Designing an antibody Fv against the competence protein TfoX

The target was the bacterial competence protein TfoX, possibly a single domain of it: MKNLGPKSREWLASVGVHSWDDVARLGVVETYKMVKEAYPEKVTLNMLYGLQAGLLEIPWNELPQDIKDELKRQVEEM

The starting binder was an antibody Fv: VH: QVQLVQSGAEVKKPGSSVKVSCKASGGNFNTLLIIWVRQAPGQGLEWMGRIIPGFGITNYAQKFQGRVTITADKSTTTAYMELSSLRSEDTAVYYCARTDLRILLFIAEDWGQGTLVTVSS VL: DIQMTQSPSTLSASVGDRVTITCRASQSISNNLAWYQQKPGKAPKLLIYKASTLESGVPSRFSGSGSGTEFTLTISSLQPDDFATYYCQQYLRSSSTFGQGTKLEIK

The predicted pose of the binder on its target:
Amino acid sequence: MKNLGPKSREWLASVGVHSWDDVARLGVVETYKMVKEAYPEKVTLNMLYGLQAGLLEIPWNELPQDIKDELKRQVEEM
Amino acid sequence: QVQLVQSGAEVKKPGSSVKVSCKASGGNFNTLLIIWVRQAPGQGLEWMGRIIPGFGITNYAQKFQGRVTITADKSTTTAYMELSSLRSEDTAVYYCARTDLRILLFIAEDWGQGTLVTVSS
Amino acid sequence: DIQMTQSPSTLSASVGDRVTITCRASQSISNNLAWYQQKPGKAPKLLIYKASTLESGVPSRFSGSGSGTEFTLTISSLQPDDFATYYCQQYLRSSSTFGQGTKLEIK
Repeated sequence: MKNLGPKSREWLASVGVHSWDDVARLGVVETYKMVKEAYPEKVTLNMLYGLQAGLLEIPWNELPQDIKDELKRQVEEM
Repeated sequence: QVQLVQSGAEVKKPGSSVKVSCKASGGNFNTLLIIWVRQAPGQGLEWMGRIIPGFGITNYAQKFQGRVTITADKSTTTAYMELSSLRSEDTAVYYCARTDLRILLFIAEDWGQGTLVTVSS
Repeated sequence: DIQMTQSPSTLSASVGDRVTITCRASQSISNNLAWYQQKPGKAPKLLIYKASTLESGVPSRFSGSGSGTEFTLTISSLQPDDFATYYCQQYLRSSSTFGQGTKLEIK
């Protein structure tokens, strides 16, 4: 998974996520929840935003605030 | 409501290029995803490509790779699709469509009126 | 590219009928499937996304189901306004494909 740090790739692999196609099939919010559950003290909202930016193929630090707010809303909605 | 208004019909010769415009009004152009879809007479819908205008990032269907160029101009909130090396089988209605990236889906919520491009010798 | 195959290509039915249109993906797309309706001379209209979620303003007689590689669009009681061509679209990643379409005709 290009553009992810080695720790993020390790955590994703531990829950069966090895590719961006895997993230797309599960969905960003579901992928985040799986990794957060496995590593609750290490995984932050930056993982959520980075997963979405990766699927959109945009730079990590350029994800629009409106998209971040919607992702947070979906995580809280469960 | 986002409105998408496309440029008018065109008649082209084989071997030439066409550039269709799609003006978006309403919504936030920086969070739009614009897709291009064509439909030959009596045929189905064919996805050509898409652009995220805020970043200029594009993806193209394999069939059109190398012949299609999709661009956007943020100052005029207009997207463009250019198809080169035209052939008679490129005769079709060309649609632009959009979604808001904030819904996190790559679907086509709103559609332009379509632009007929006729390629004839 | 992920191939999408619709069946049937043409379907003849009467007002009041229950009709089902299928769409098959060449690889798993999870629930990343949309359905569109198109009438002659008009742009397509979004009906369903996420395989089963109705777009706002779409009549409840339309429903979608499926996940993975097999999907269905069902119209529970066909109305005169429903005679049209229907397309599925996969949108798993940044690129997309449409099915070839199903023309729903009045019998």

The site was mostly helical. The heavy chain (HC) covered a hydrophobic stretch of the target made of Leu56, Ile58, Pro64, Ile67 and Leu71, bordered by the acidic Glu57, Glu62 and Asp66. The light chain (LC) met the target's Trp20, Asp21, Ala24 and Arg25 and also reached Glu57. Binder residues carry an HC or LC label and are numbered sequentially along each chain. All structures and binding outcomes here were predicted by computer, not measured.

The first candidate was HC Ile52 to Val, and its predicted affinity was preserved. The isoleucine, in CDR-H2, had rested against target Leu56, which the shorter valine only grazed. That hydrophobic contact seemed to contribute little, and the starting design stayed the current lead.

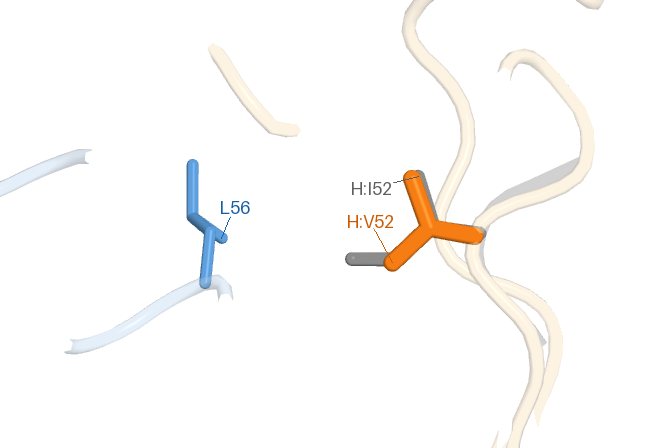
HC Ile52 to Val beside target Leu56, with the old side chain in gray, the new one in orange and target residues in blue. Throughout, dashed lines are the polar contacts of just the one model drawn; the text goes by what most predictions agree on, which may be fewer bonds.

If LC Arg93 to His were tested, the prediction put it far behind the current lead. This CDR-L3 arginine had lain against target Trp20, Asp21 and Ala24 and formed a salt bridge with Asp21. With histidine, the binder could not be placed reliably. Histidine is shorter and mostly uncharged, so it probably could not replace that ion pair. The mutation was dropped.

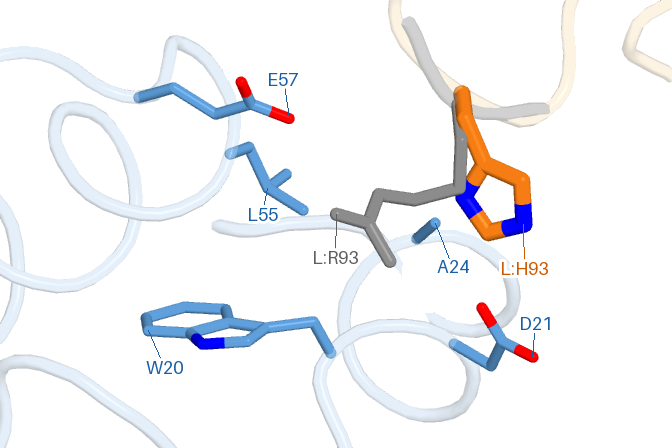
LC Arg93 to His near target Trp20, Asp21 and Ala24.

For LC Ser30 to Gly, the computed affinity came out ahead. The CDR-L1 serine had leaned on target Arg25 and hydrogen-bonded to its backbone. Glycine kept only a faint contact, and LC Arg93 also lost touch with target Ala24. Lost contacts do not explain a gain, though glycine may have let the loop settle more comfortably. This became the current lead.

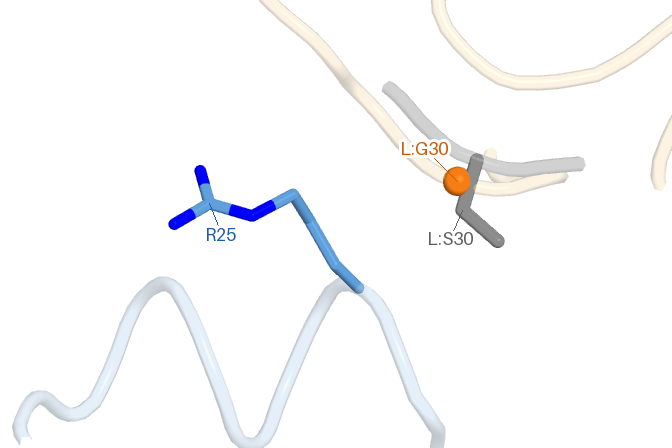
LC Ser30 to Gly beside target Arg25.

After HC Asn28 to Ser, the predicted affinity was about the same. Neither side chain at this CDR-H1 position engaged the target consistently, and the mutation was not kept.

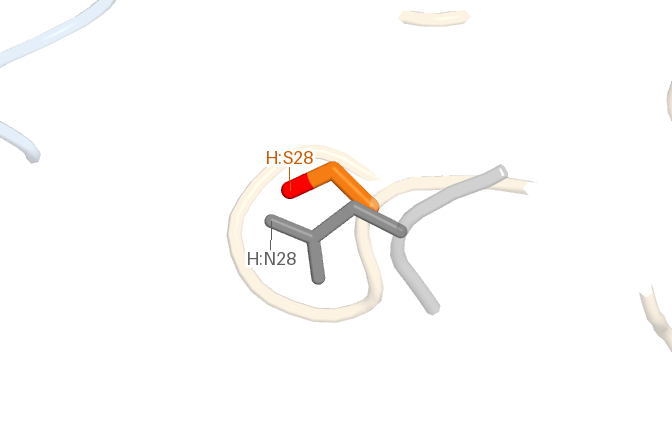
HC Asn28 to Ser, with no target residue close enough to draw.

Following HC Arg50 to Phe, HC Leu104 to Ile, LC Ile29 to Phe and LC Arg93 to Ser, the complex showed severely impaired predicted binding. HC Leu104, in CDR-H3, had fitted against target Gln52, Glu70 and Leu71, while HC Arg50 and LC Ile29 only brushed target Leu56 and Arg25, respectively. No dependable pose emerged. Removing the LC Arg93 salt bridge was a likely cause, given the histidine result, but the other mutations could have contributed. None was kept.

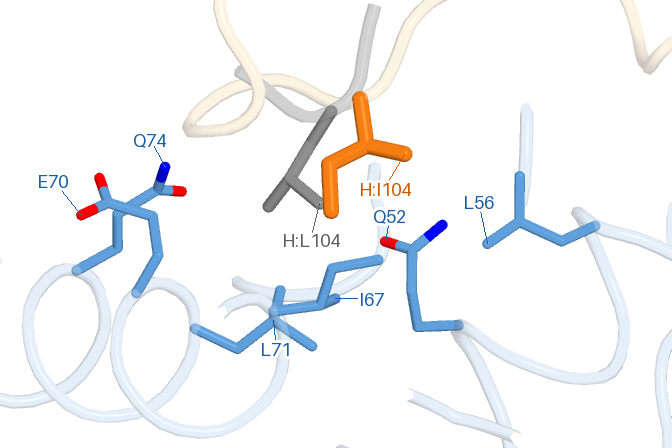
HC Leu104 to Ile near target Gln52, Glu70 and Leu71.

Where HC Phe55, HC Arg102, LC Ser28 and LC Asn32 were all mutated to Tyr, the modelled affinity fell steeply. HC Phe55 had sat against target Ile58, Glu62 and Pro64, and HC Arg102 had paired with target Asp66. LC Ser28 and LC Asn32 had made backbone hydrogen bonds involving target Arg25 and Ala24. The variant's placement was uncertain, perhaps because bulky rings had replaced small polar groups and a charge. The current lead stood.

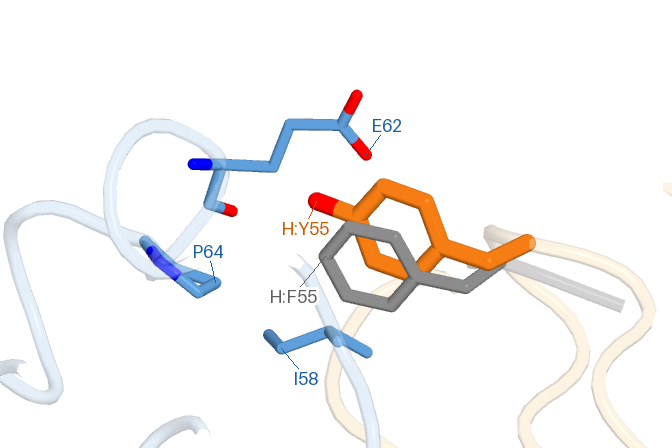
HC Phe55 to Tyr, laid onto the earlier design's pose, near target Ile58, Glu62 and Pro64.

A candidate pairing HC Ile57 to Lys with HC Ile103 to Thr was expected to finish ahead of the current lead. The CDR-H2 isoleucine had touched target Ile58. Lysine kept that contact and added a salt bridge to target Glu57, a natural match for this acidic edge. HC position 103 had no lasting contact either way, and HC Leu104 lost target Gln52. The mutations were not tested apart, so neither could take sole credit. Both were carried forward.

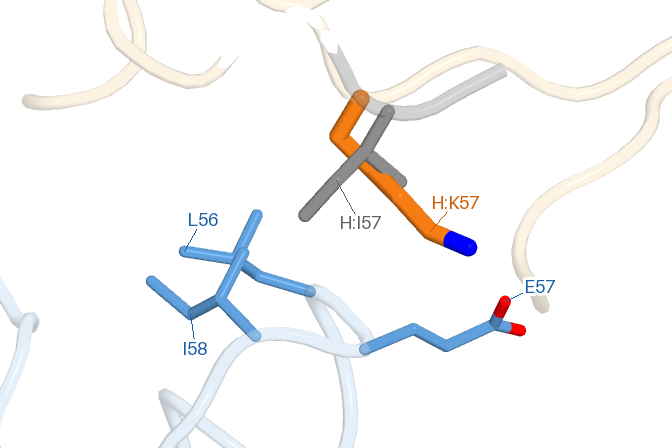
HC Ile57 to Lys near target Leu56, Glu57 and Ile58.

With HC Gly54 to Arg, LC Ser28 to Ala, LC Asn31 to Ser and LC Ser95 to Glu, the predicted affinity again came out ahead. Where glycine had made no regular contact, arginine reached across target Pro64 to a salt bridge with Asp66. LC Ala28 kept the hydrogen bond to target Arg25, which used the binder's backbone and needed no hydroxyl. LC position 31 still skimmed target Arg25, and LC position 95 stayed clear of the target. HC Leu104 regained target Gln52, while HC Phe55 lost Glu62. The four mutations entered the current lead together, their individual shares unknown.

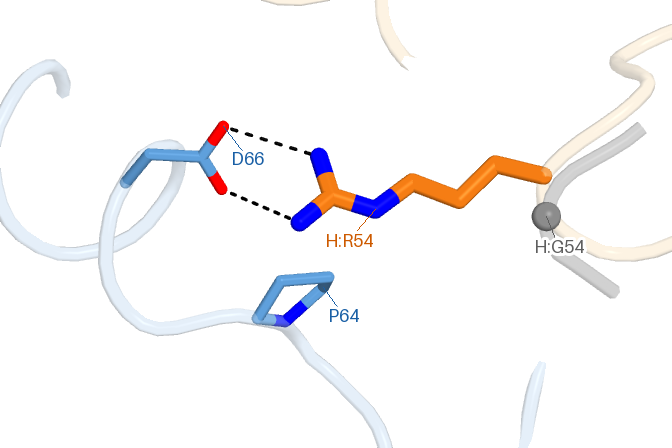
HC Gly54 to Arg near target Pro64 and Asp66.

After HC Arg54 to Leu, LC Ala28 to Ser, LC Leu92 to Arg and LC Arg93 to Trp, the computed affinity was much lower. HC Leu54 let go of target Pro64 and Asp66, and LC Ser28 lost the hydrogen bond to target Arg25. LC Arg92 took over the salt bridge to target Asp21 but gave up leucine's contacts with Ala24 and Arg25. LC Trp93 met target Trp20 and Leu55, hydrogen-bonding to the latter's backbone. Moving the charge along by one residue apparently did not compensate, nor did some added HC contacts. The set was discarded.

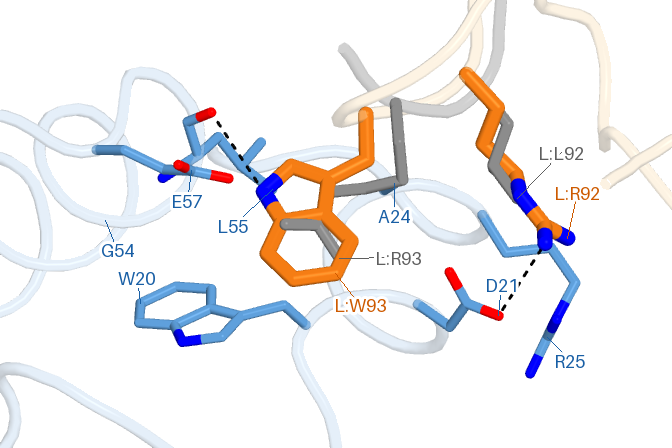
LC Arg93 to Trp and LC Leu92 to Arg near target Trp20, Asp21, Ala24, Arg25 and Leu55.

Following HC Ile52 to Arg, HC Leu104 to Ser, LC Ile29 to Trp and LC Leu92 to Phe, predicted binding was heavily impaired. The isoleucines had been marginal contacts, but HC Leu104 had covered target Gln52 and Leu71, and LC Leu92 had covered Ala24 and Arg25. No trustworthy arrangement was found. Serine would remove hydrophobic surface, and the larger residues might crowd their surroundings. The current lead was unchanged.

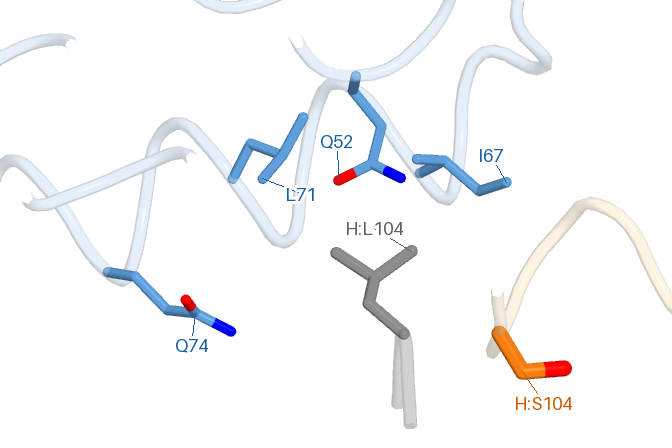
HC Leu104 to Ser near target Gln52, Ile67 and Leu71.

Where HC Arg102 to Lys, HC Leu105 to Ile, LC Gly30 to Ser and LC Leu92 to Arg were combined, the predicted affinity dropped sharply. Lysine made only glancing contact with target Asp66 and Glu70, and HC position 105 remained uninvolved. LC Ser30 pressed on target Arg25 again, while LC Arg92 left Arg25 and paired with Asp21. Both LC Ala28 and LC Asn32 lost their hydrogen bonds, which may have outweighed the new salt bridge. Nothing was carried forward.

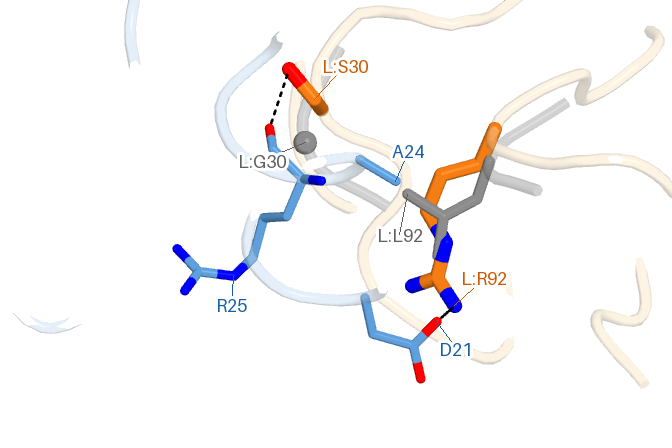
LC Leu92 to Arg and LC Gly30 to Ser near target Asp21, Ala24 and Arg25.

A candidate with HC Ile52 to Val, HC Arg54 to Asp, HC Leu101 to Ile and HC Leu104 to Tyr was expected to trail the current lead by a wide margin. HC Val52 drifted off target Leu56. HC Asp54 lost the salt bridge and put a negative charge near target Asp66, where repulsion was plausible. HC Ile101 kept target Ile67 and added Leu56, while HC Tyr104 held Leu71 but lost Gln52. A few contacts gained elsewhere did not rescue the set, and it was dropped.

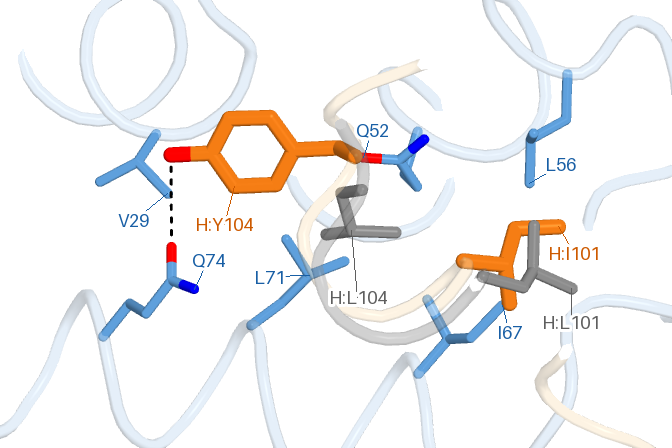
HC Leu104 to Tyr and HC Leu101 to Ile near target Gln52, Leu56, Ile67 and Leu71.

For HC Leu101 to Pro with LC Leu92 to Gln, the modelled affinity came out far behind. Proline abandoned target Ile67, which HC Arg102 picked up, and scarcely reached Leu56. Its rigid backbone may also have reshaped CDR-H3. Glutamine still lay against target Ala24 and Arg25, but with a more polar surface, and LC Ala28 lost its hydrogen bond. Either mutation could have been responsible, and neither was kept.

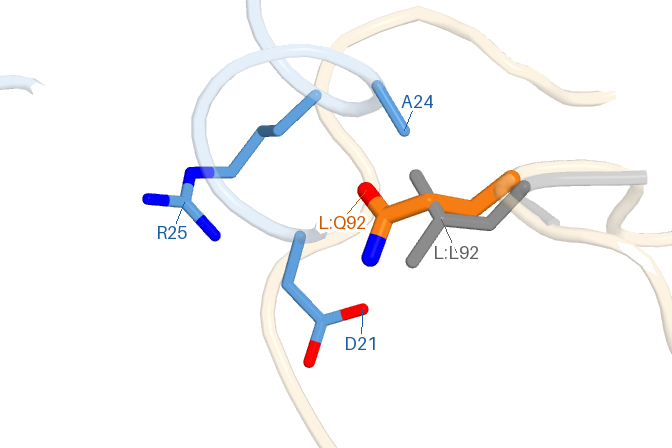
LC Leu92 to Gln near target Asp21, Ala24 and Arg25.

After HC Arg54 to Gln, the predicted affinity was about the same. Glutamine lost both target Pro64 and the Asp66 salt bridge, but HC Asn28 hydrogen-bonded to Asp66, HC Thr31 met Ile67 and HC Ile52 closed on Leu56. The salt bridge thus looked dispensable, perhaps because neighbors compensated. The current lead kept its arginine.

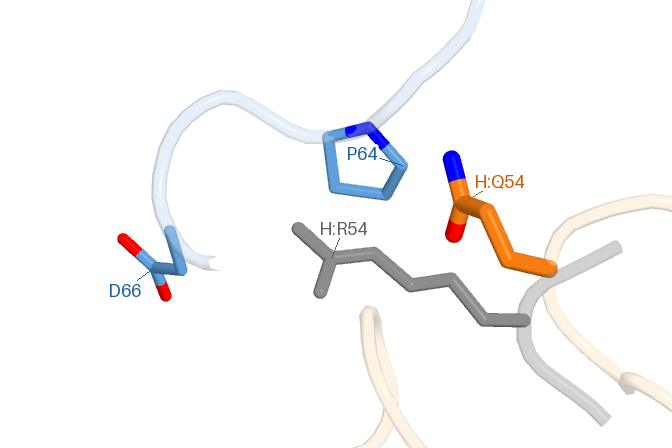
HC Arg54 to Gln near target Pro64 and Asp66.

Following HC Lys57 to Thr, the complex showed essentially unchanged predicted binding. Threonine gave up the salt bridge to target Glu57 and only lightly touched Leu56, Glu57 and Ile58. This ion pair also seemed optional, possibly because water competes well for charges at an interface's edge. Lysine stayed.

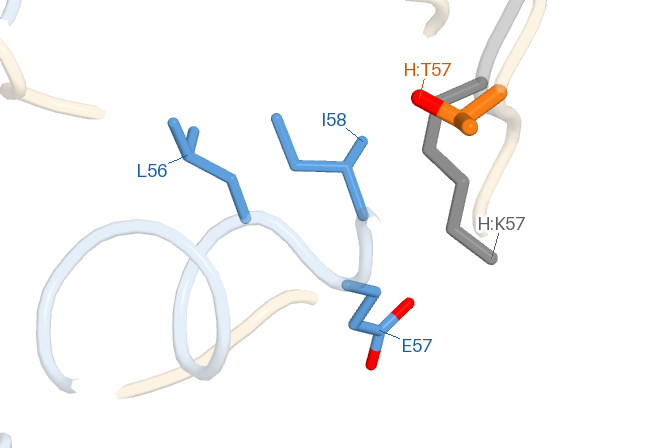
HC Lys57 to Thr near target Leu56, Glu57 and Ile58.

Where LC Gly30 to Arg was made, the computed affinity fell. Arginine touched far more than glycine had, lying along target Arg25, Leu26 and Gly27 and hydrogen-bonding to the Ala24 backbone. However, LC Ala28 and LC Asn32 lost their hydrogen bonds, and LC Leu92 lost target Arg25. As with serine, a side chain here seemed to cost more than its contacts returned, so glycine stayed.

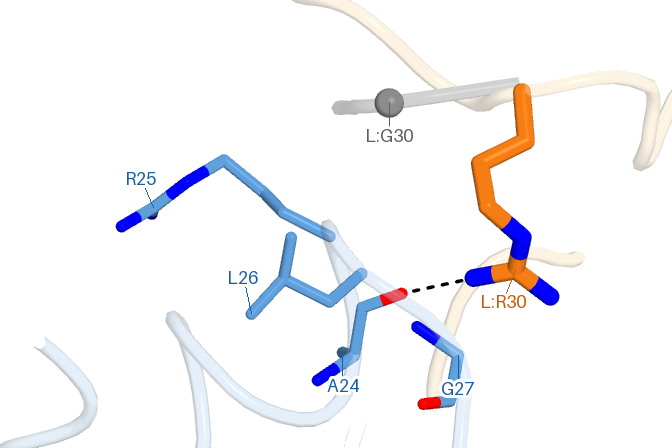
LC Gly30 to Arg near target Ala24, Arg25, Leu26 and Gly27.

The best design carried HC Gly54 to Arg, Ile57 to Lys and Ile103 to Thr, with LC Ser28 to Ala, Ser30 to Gly, Asn31 to Ser and Ser95 to Glu. It was predicted to bind far better than the start, with a confidently modelled interface: VH: QVQLVQSGAEVKKPGSSVKVSCKASGGNFNTLLIIWVRQAPGQGLEWMGRIIPRFGKTNYAQKFQGRVTITADKSTTTAYMELSSLRSEDTAVYYCARTDLRTLLFIAEDWGQGTLVTVSS VL: DIQMTQSPSTLSASVGDRVTITCRASQAIGSNLAWYQQKPGKAPKLLIYKASTLESGVPSRFSGSGSGTEFTLTISSLQPDDFATYYCQQYLRSESTFGQGTKLEIK

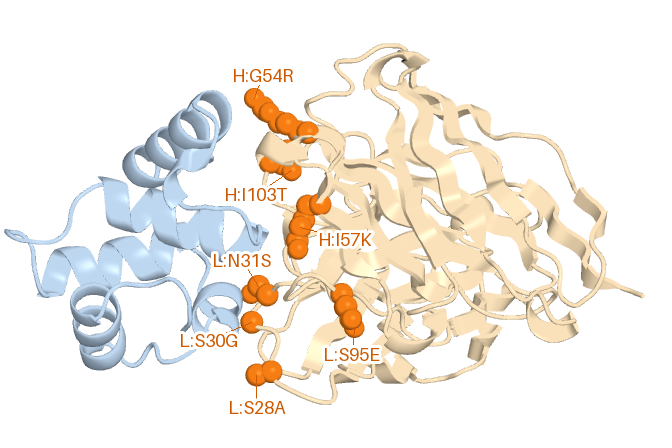
The whole final complex, with the target in pale blue, the binder in pale orange and side chains that differ from the start as orange spheres.

On the LC, the predictions favored arginine at 93, lying against target Trp20 and pairing with Asp21, and glycine at 30. They also favored keeping LC Leu92 over target Ala24 and Arg25, along with the hydrogen bonds from LC Asn32 and the backbone of LC position 28.

On the HC, the preferred design set hydrophobic side chains against the hydrophobic stretch: Phe55 on target Ile58 and Pro64, Leu101 on Ile67, Leu104 on Leu71 and Phe106 on Leu56. The case for these and for LC Leu92 was less direct, since they were mutated only in groups or, for HC Phe106, not at all. At the acidic border, HC Arg102 rested on target Asp66 and HC Asn59 hydrogen-bonded to Glu57. Positive residues suited HC positions 54 and 57, although neutral glutamine and threonine, respectively, did about as well.

The predictions argued against replacing LC Arg93, adding a side chain at LC position 30, or gaining a new contact at the expense of the hydrogen bonds around target Ala24 and Arg25.